The target is an ATP-binding cassette domain-containing protein from Coriobacteriales. Its binding site combines a long loop with the adjoining helix, where hydrophobic side chains lie between acidic ones.

Target sequence: MREVPVELRAISKRYGGFEAVKSVSFSLMEGELCALIGENGAGKSTLIRLITGLSEPSSGTISMFGQTGRREIRSCRERLGYMSDLNASYPNLTARDNLVVRCIEWGLPTNRSIDGVLSTVGLGEAGGKKVKNFSMGMRRRLDLAIALLGDPELLILDEPTNGLDPMGIVEVRKILTHLNKDQGKTILVSSHNLEEMHKLATDYLFISHGRLIRRMTAPQLEKSCRGGFVLHVDDLERTRSVLGDETSHSFLPDGSVLMRYEEKKEGRGIAIEALSTAGVRVAEAYSHRKSLEEFYSELIGRESEL

Starting minibinder, 66 residues: MTDREELELAVRLLAVVSAKYVPVNDAGAEHDAPEKMDLLMRLGRISRVIRRLATPEQTKAYIEKY

The predicted pose of the binder on its target:
């Protein structure tokens, strides 16, 4: 049986008159690499603070590793590693000495895990370098190393790729993949950039205006982004008559017809030929793939109409 | 002692300990040096207090000064 490292039930958080998190429920399952996707201000950091115990919920319940009691949850939080962009390190200390200080802060042994953690994040040869001389990418990997101290089962990472150049993003994603797939760690990663999380995440939580608006697996996201074939026609009514309103094609608001990509390719040719025979001019015909950006925009737009 | 007074003391102690650590580290103190480890222990205890009593933003400002 898979354990449930985190479960939220109708969690809300209010700051005065502002409700930052609005009755959010979800479970994070053992072995998942789950991306929490939303724009800045959508509630991602607030949810993370609730999970890590840096904030208390206004209502609702949290369970961690099956425990619901306040004392038991505090103990469970010792089994998690947390990374944020507000993580503080001493600039005039080396990376290794910063990790020693953090172990002392948390009551962890200082003598056996630090070089292994540095190696895991690709800083094995930089342990003796002062942090003030680190690039942004090196600093981010040090922050990840700090989150790994104590060998946690669960990682909660707040915008771990934000602000990195393309190579830095690739390096962080490789580390997270290794931690998840090779070490079996459960990971929750917040991001405002679905593109950066694509192919990394096994699962997605989409949050907007404090609400969880969609949960989906990586295969479900791929299926939702299937491409199509777009026809621009000069006679929409006649096109409807010829093609019908079958599930293999859809009529779009701009007067175009979207033919679903998984339709047999003979179906596209047959449809175009049928339209031509019926006297419908096909002004344009092109492949249209729903990008991650299009999917995300549609998802957020649908939430706005509610 | 109030939380504000305890935080202020921790921040002052941070400045004192950091001033000692920079010379030891710059002098090429070897790993396992008792003086270096003692200073790191002091920094750890001080920063634990700061993280407990200050906001994350304040903590970053205090620590990253040194």
């Amino acid at each position: 049986m898979r354990e449930v490292p985190v479960e939220l039930r109708a969690i809300s958080k209010r700051y005065g008159g502002f409700e930052a998190v609005k009755s959010v429920s979800f479970s994070l399952m053992e072995g998942e690499l789950c991306a929490l996707i939303g724009e800045n201000g959508a509630g991602k950091s607030t949810l993370i603070r609730l999970i890590t115990g840096l904030s208390e919920p206004s209502s609702g319940t949290i369970s961690m590793f099956g425990q619901t009691g306040r004392r038991e949850i505090r103990s469970c939080r010792e089994r998690l590693g947390y990374m944020s962009d507000l993580n503080a390190s001493y600039p005039n200390l080396t990376a290794r000495d910063n990790l020693v200080v953090r172990c002392i802060e948390w009551g962890l042994p200082t003598n056996r895990s630090i070089d292994g953690v540095l190696s895991t994040v690709g800083l094995g040869e930089a342990g003796g370098k002062k942090v003030k001389n680190f690039s942004m990418g090196m600093r981010r990997r040090l922050d990840l190393a700090i989150a790994l101290l104590g060998d946690p089962e669960l990682l909660i990472l707040d915008e771990p790729t934000n602000g990195l150049d393309p190579m830095g993003i690739v390096e962080v994603r490789k580390i997270l993949t290794h931690l998840n797939k090779d070490q079996g760690k459960t990971i929750l990663v917040s991001s405002h950039n679905l593109e950066e999380m694509h192919k990394l995440a096994t699962d997605y939580l989409f949050i907007s205006h404090g609400r969880l608006i969609r949960r989906m697996t990586a295969p479900q996201l791929e299926k939702s982004c299937r491409g199509g074939f777009v026809l621009h026609v000069d006679d929409l009514e006649r096109t409807r008559s010829v093609l019908g309103d079958e599930t293999s094609h859809s009529f779009l608001p701009d007067g175009s017809v979207l033919m679903r990509y998984e339709e047999k390719k003979e179906g596209r040719g047959i449809a175009i030929e049928a339209l031509s025979t019926a006297g419908v001019r096909v002004a344009e015909a092109y492949s249209h793939r729903k990008s991650l950006e299009e999917f995300y925009s549609e998802l957020i737009g649908r939430e706005s109409e509610l | 002692m109030t939380d504000r007074e305890e935080l202020e003391l921790a921040v002052r102690l941070l400045a004192v300990v950091s001033a000692k650590y920079v010379p030891v580290n710059d002098a090429g103190a070897e790993h396992d040096a008792p003086e270096k480890m003692d200073l790191l222990m002091r920094l750890g205890r001080i920063s634990r207090v700061i993280r407990r009593l200050a906001t994350p933003e304040q903590t970053k400002a205090y620590i990253e000064k040194y």

All structures and outcomes here are computed predictions, and none has been tested experimentally.

In the starting model, binder helix 2 lays Met37, Leu40, Met41 and Leu43 across the target's Val100, Val101 and Ile104. On either side, binder Lys36 and Arg51 form salt bridges with target Asp97 and Glu105. Helices 1 and 3 cover the target loop around Tyr90. Each variant is built on, and compared with, the best design so far, which I'll call the reference.

The first change is Leu9Ala + Ser47Glu, and the predicted verdict is strongly destabilizing for binding. Binder Leu9, in helix 1, has no consistent target contact, whereas Ser47, in helix 2, hydrogen bonds to target Glu105. The variant cannot be placed reliably on the target. Putting one carboxylate beside another is a plausible cause, although losing the leucine could also affect the binder's fold.

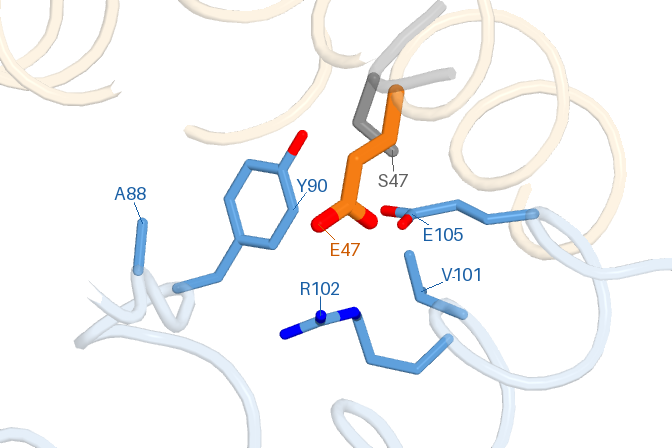
Ser47Glu overlaid on the reference pose near target Tyr90, Val101 and Glu105, with the old side chain gray, the new one orange and target residues blue. Only one of the repeated predictions is pictured each time, with dashes for its possible hydrogen bonds; only those that persist from model to model count as bonds in the text.

Asp26Thr + Arg48Phe in the binder is expected to lower affinity sharply. In the reference, Asp26 in helix 1 forms a salt bridge with target Lys130, and Arg48 in helix 2 rests against target Glu105. Both mutations remove a charge that complements the target. No dependable bound arrangement emerges, and either loss could be responsible.

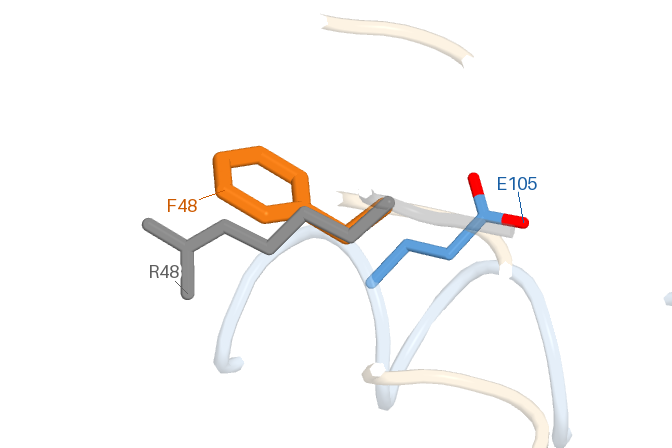
Arg48Phe beside target Glu105, overlaid on the reference pose.

Lys36Arg + Arg51Phe is likely a major setback. Arginine could in principle preserve the salt bridge from binder Lys36 to target Asp97. Phenylalanine, however, cannot reproduce the salt bridge from binder Arg51 to target Glu105, or its hydrogen bond to the backbone of target Ala88. Removing a positive charge near target Arg102 apparently does not compensate, and the binder's placement becomes uncertain.

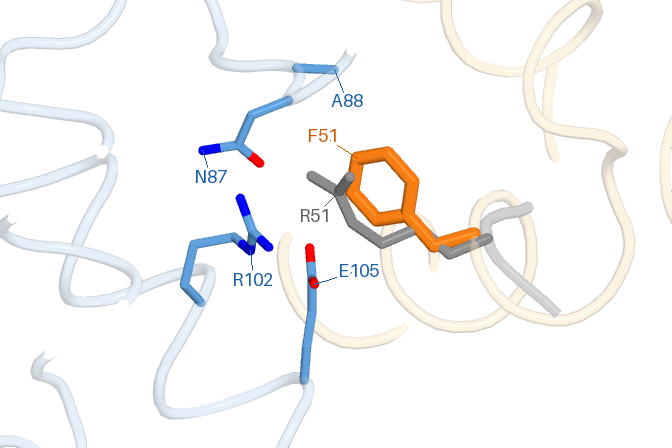
Arg51Phe on the reference pose, with target Ala88, Arg102 and Glu105.

For Met41Phe + Ile63Tyr, the computed verdict is strongly destabilizing for binding. Binder Phe41 still meets target Ile104. In helix 3, Tyr63 keeps the isoleucine's contacts with target Ala88 and Tyr90 but loses Ser89. Packing also disappears between binder Met37, Arg51 and Lys60 and target Val100, Arg102 and Ala88, respectively. My inference is that one or both rings are too bulky to let their neighbors settle.

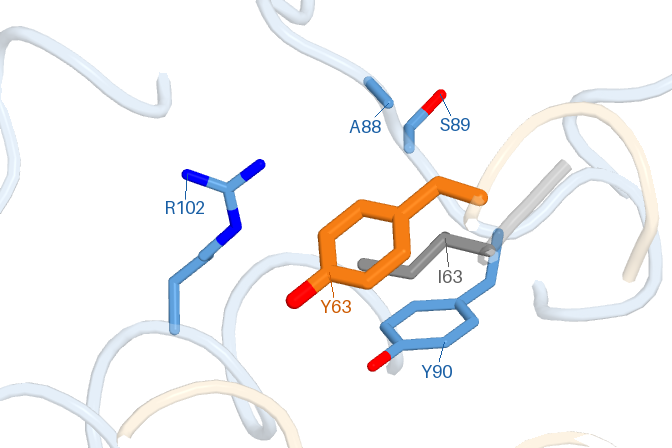
Ile63Tyr with target Ala88, Ser89, Tyr90 and Arg102.

Lys36Tyr + Leu43Met is expected to cost a great deal of affinity. Tyrosine gives up the charge that paired with target Asp97, while methionine replaces a branched leucine fitted against target Tyr90, Leu93 and Val101 with a more flexible chain. Either could loosen helix 2, but there is no trustworthy model of the new contacts.

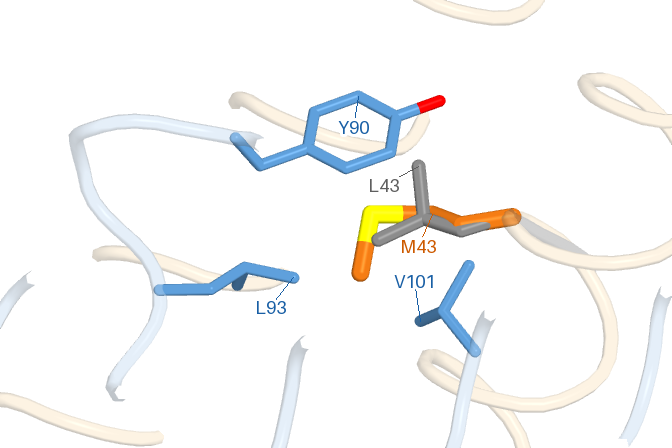
Leu43Met superimposed on the reference pose beside target Tyr90, Leu93 and Val101.

Val22His + Arg51Tyr is likely a large step backward. Binder Val22, in helix 1, only grazes target Asn92, while Arg51 supplies the salt bridge to target Glu105. Tyrosine can donate a hydrogen bond but has no positive charge, which may explain why this variant also lacks a well-defined position. The histidine could contribute too.

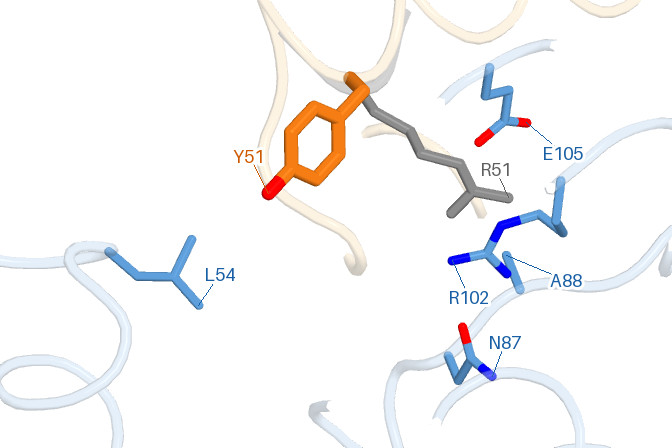
Arg51Tyr overlaid on the reference pose near target Asn87, Ala88, Arg102 and Glu105.

With Leu14Val + Tyr21Ala + Lys60Leu, the predicted verdict is destabilizing for binding. Binder Val14 retains the contact with target Tyr90. Leu60 still lies against target Leu86 and Ala88, without the lysine's like charge near target Arg139. The clearest loss is in helix 1, where Tyr21 packed against target Leu93 and hydrogen bonded to Asp97, and alanine merely brushes Leu93. Binder Leu43 also loses target Leu93, and Ser47 its hydrogen bond to target Glu105. I suspect the missing tyrosine, though it is not tested alone.

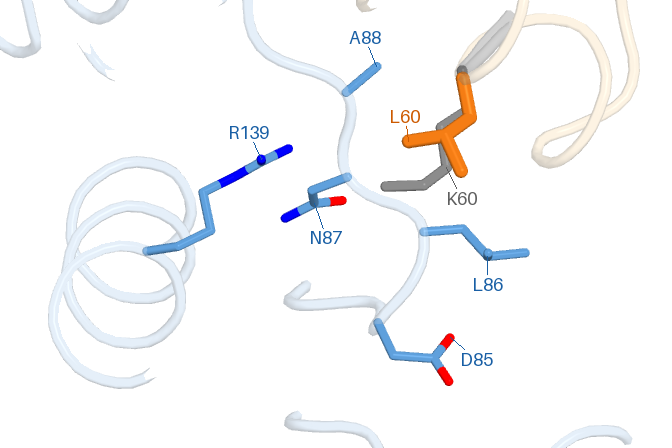
Lys60Leu with target Leu86, Ala88 and Arg139.

Leu14Val + Tyr21Phe + Leu43Phe is expected to weaken binding greatly. Phe21 lacks the hydroxyl that bonded to target Asp97, Val14 shortens a side chain touching target Tyr90, and Phe43 adds bulk where leucine met target Tyr90, Leu93 and Val101. Crowding and a lost hydrogen bond are reasonable guesses, but the modelled complex is too uncertain to confirm them.

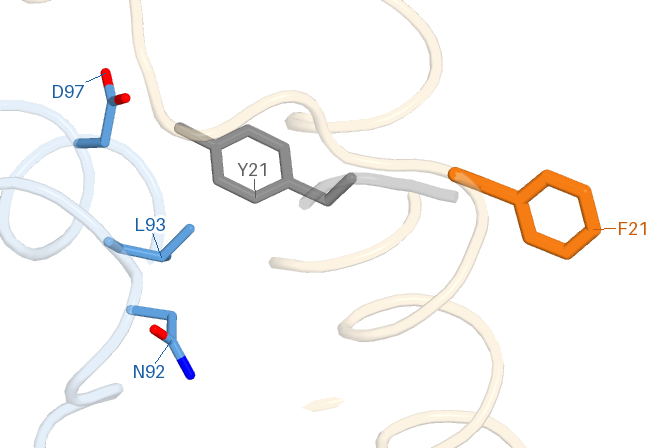
Tyr21Phe on the reference pose, with target Asn92, Leu93 and Asp97.

Leu43Asp + Ile63Ala is likely a severe setback. Aspartate brings a charge to the hydrophobic patch that binder Leu43 covered, where shedding water would be costly. Alanine removes most of the side chain that lay along target Ala88, Ser89 and Tyr90. Both could explain why no convincing complex is predicted.

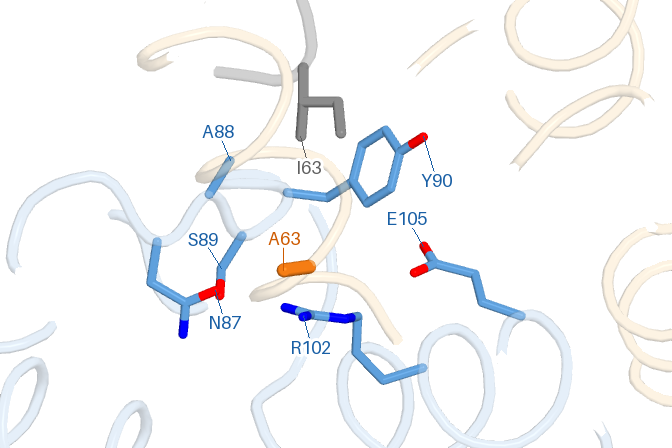
Ile63Ala overlaid on the reference pose beside target Ala88, Ser89 and Tyr90.

For Lys36Arg + Ser47Leu + Ile63Tyr, the modelled verdict is heavily destabilizing for binding. Leucine cannot make the serine's hydrogen bond to target Glu105, tyrosine needs more room against the target loop, and arginine changes the geometry available for pairing with target Asp97. The binder has no reliable placement, and these effects cannot be separated.

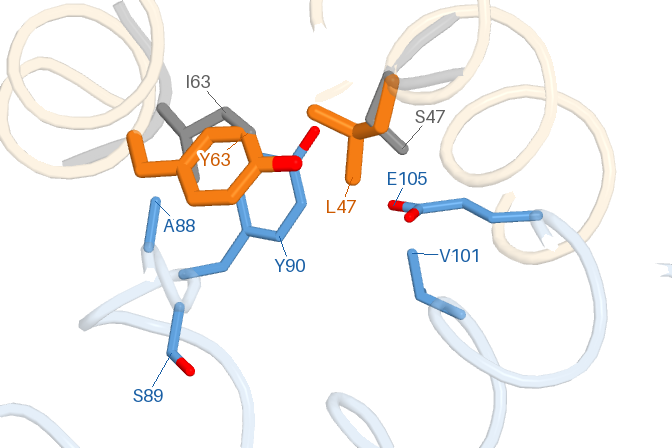
Ile63Tyr and Ser47Leu on the reference pose, near target Ala88, Tyr90, Val101 and Glu105.

Asn25Arg + Arg51Asn + Glu64Lys is expected to lower affinity drastically. Binder Asn25 only skimmed target Asn92, Asp97 and Lys130, but Arg51 and Glu64 formed salt bridges with target Glu105 and Arg139. The binder now sits differently, with none of the new residues in steady contact. Losing those bridges, and bringing positive charges toward target Lys130 and Arg139, probably disfavors the original arrangement.

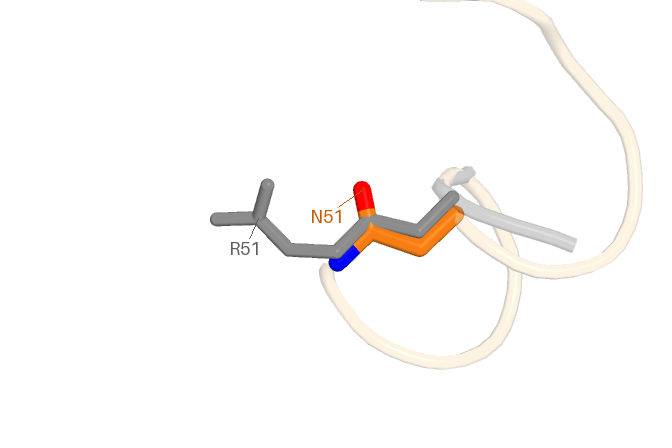
Arg51Asn, with the reference binder superimposed on the variant's pose and no target residue near enough to draw.

Leu9Lys + Gly44Ala is likely an improvement. Binder position 9 makes no steady target contact before or after. In helix 2, Gly44 scarcely reached the target, whereas alanine's methyl group nestles against target Val101 and Ile104. Binder Val22 and Leu40 gain packing with target Asn92 and Leu93, and Lys60 hydrogen bonds to the backbone of target Asn87, although Met41 loses target Ile104. Alanine may fill a small gap and favor the helix, but Lys9 could also help indirectly. Both mutations carry forward into the new reference.

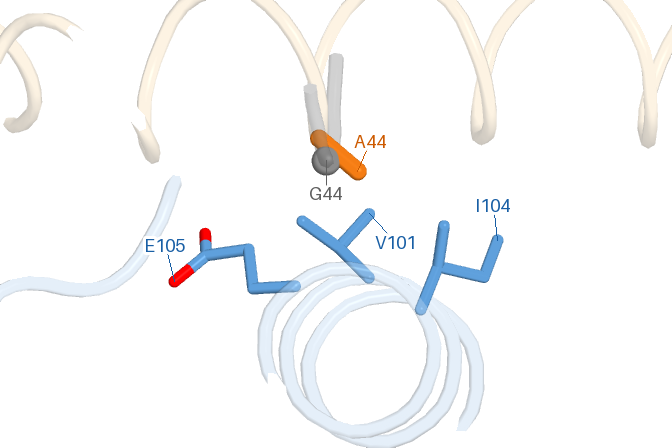
Gly44Ala with target Val101, Ile104 and Glu105.

The change Lys36Arg + Leu40Phe + Pro56Ser is predicted to be strongly destabilizing for binding. Binder Leu40 sits centrally among target Leu93, Asp97, Val100 and Val101, where a ring may not fit. Pro56 in helix 3 touches target Leu86, and serine offers less nonpolar surface. Arg36 again alters the partner of target Asp97. Without a credible complex, the cause stays open.

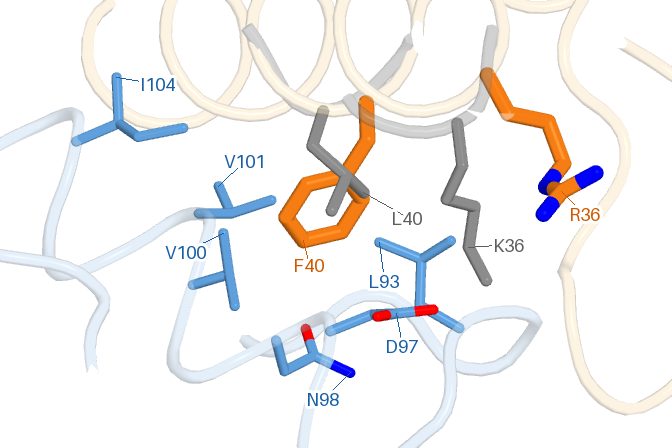
Leu40Phe and Lys36Arg overlaid on the reference pose near target Leu93, Asp97, Val100 and Val101.

Lys36Leu + Leu40Arg is expected to reduce affinity steeply. It effectively swaps the charged and hydrophobic roles along helix 2: leucine cannot form the salt bridge to target Asp97, and arginine brings charge toward target Val100 and Val101. The binder finds no clear position, suggesting that the location of the charge matters.

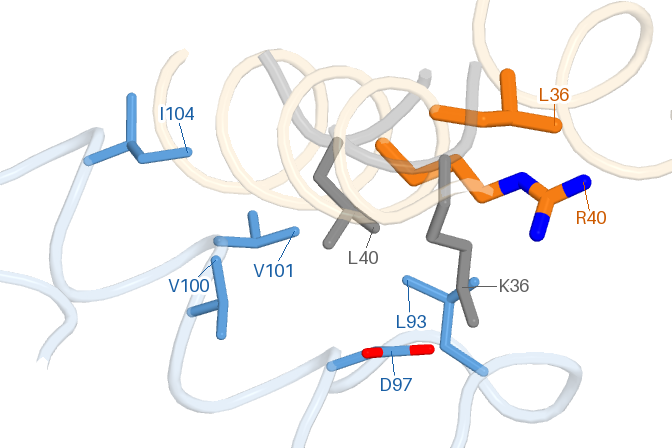
Leu40Arg and Lys36Leu on the reference pose, with target Asp97, Val100 and Val101.

Ala44Gly + Ser47Gln is likely a major setback. In the reference, Ala44 contacts target Val101 and Ile104, while Ser47 touches target Tyr90 and hydrogen bonds to Glu105. Neither replacement keeps a steady contact, and binder Val22, Leu40 and Leu43 lose target Asn92, Leu93 and Tyr90, respectively. Glutamine is polar but may be too long for the serine's space, although its effect is mixed with the loss of the methyl group.

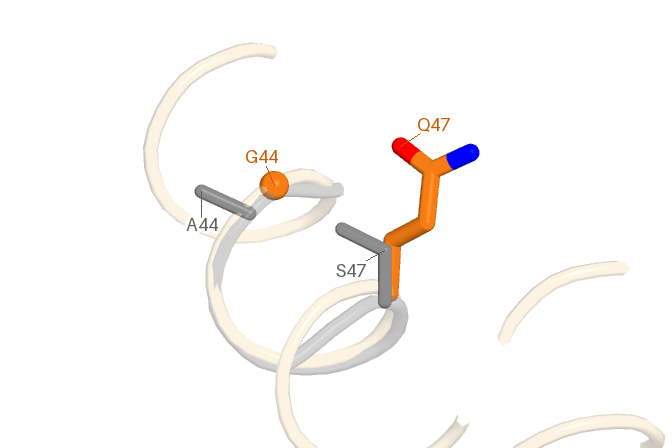
Ser47Gln and Ala44Gly, with the reference binder laid over the variant's pose and no target residue within drawing range.

For Val16Glu + Ser18His + Ala44Gly, the predicted verdict is stabilizing for binding. Binder position 16 has no consistent target contact either way, but His18 reaches target Asn92, which serine did not. Nearby, binder Tyr21 gains packing against target Asp97 and a hydrogen bond to the backbone of Thr94. Gly44 again only grazes the target, and binder Met41 recovers target Ile104, while Val22, Leu40 and Leu43 lose the same contacts as in the previous variant. Better seating of helix 1 may outweigh those losses, though no single mutation can take the credit. Glycine being acceptable here also points toward Gln47 as the earlier problem. All three mutations join the reference.

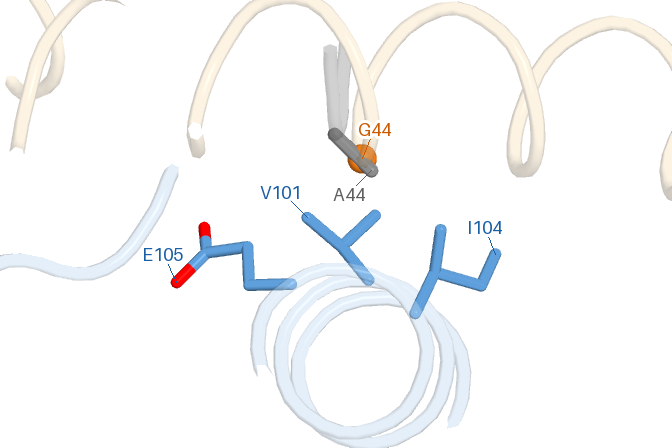
Ala44Gly with target Val101, Ile104 and Glu105.

Arg12Lys + Ser47Glu + Ala61Glu is expected to lower affinity greatly. Binder Arg12 and Ala61 have no steady target contacts, whereas Ser47 now hydrogen bonds to target Tyr90 and Glu105. As with the earlier Ser47Glu variant, no reliable complex emerges. Seeing this with different accompanying mutations strengthens the inference that glutamate is too large or too negative here.

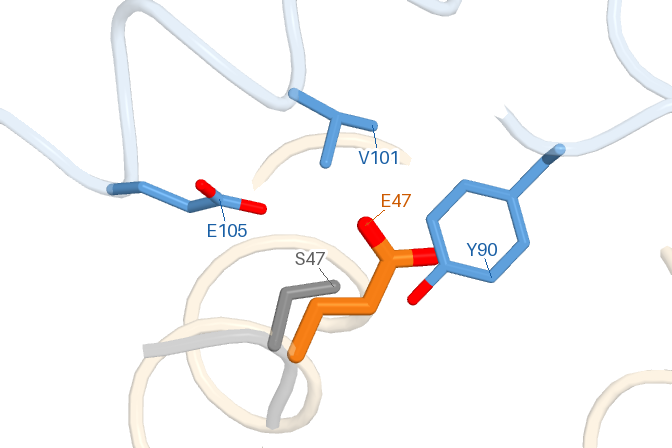
Ser47Glu overlaid on the reference pose beside target Tyr90, Val101 and Glu105.

The best design overall is the start plus Leu9Lys + Val16Glu + Ser18His, with position 44 back at glycine. It ranks above the starting design, and its interface is predicted with confidence.

Final sequence: MTDREELEKAVRLLAEVHAKYVPVNDAGAEHDAPEKMDLLMRLGRISRVIRRLATPEQTKAYIEKY

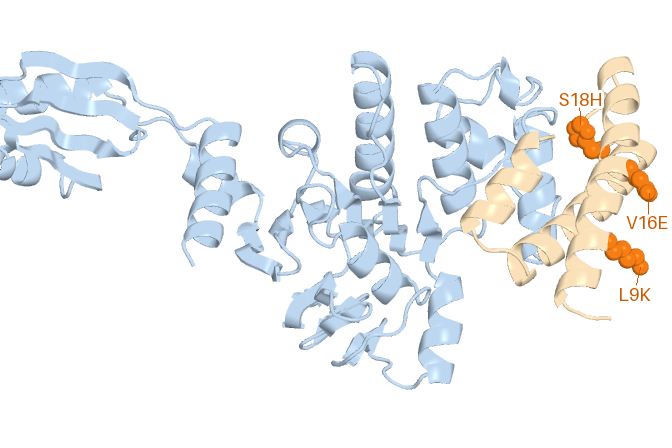
The whole final complex, with the target pale blue, the binder pale orange and side chains that differ from the start as orange spheres.

For this target, the predictions favor a hydrophobic center on binder helix 2: Met37, Leu40, Met41 and Leu43 against target Leu93, Val100, Val101 and Ile104, with glycine or alanine at binder position 44. Complementary charges surround it, with binder Asp26, Lys36, Arg51 and Glu64 pairing with target Lys130, Asp97, Glu105 and Arg139. Small, polar Ser47 suits the space beside target Tyr90 and Glu105. Along the target loop, the favored binder has His18 against Asn92, aliphatic Ile63 against Ala88 through Tyr90, and Tyr21 offering a ring to Leu93 and a hydrogen bond to Asp97.

The predictions disfavor variants that put aromatic bulk at binder positions 40, 41, 43 or 63, bury a charge at 40 or 43, enlarge Ser47 or give up the salt bridges. Since every variant combines mutations, treat these position-specific preferences as inferences.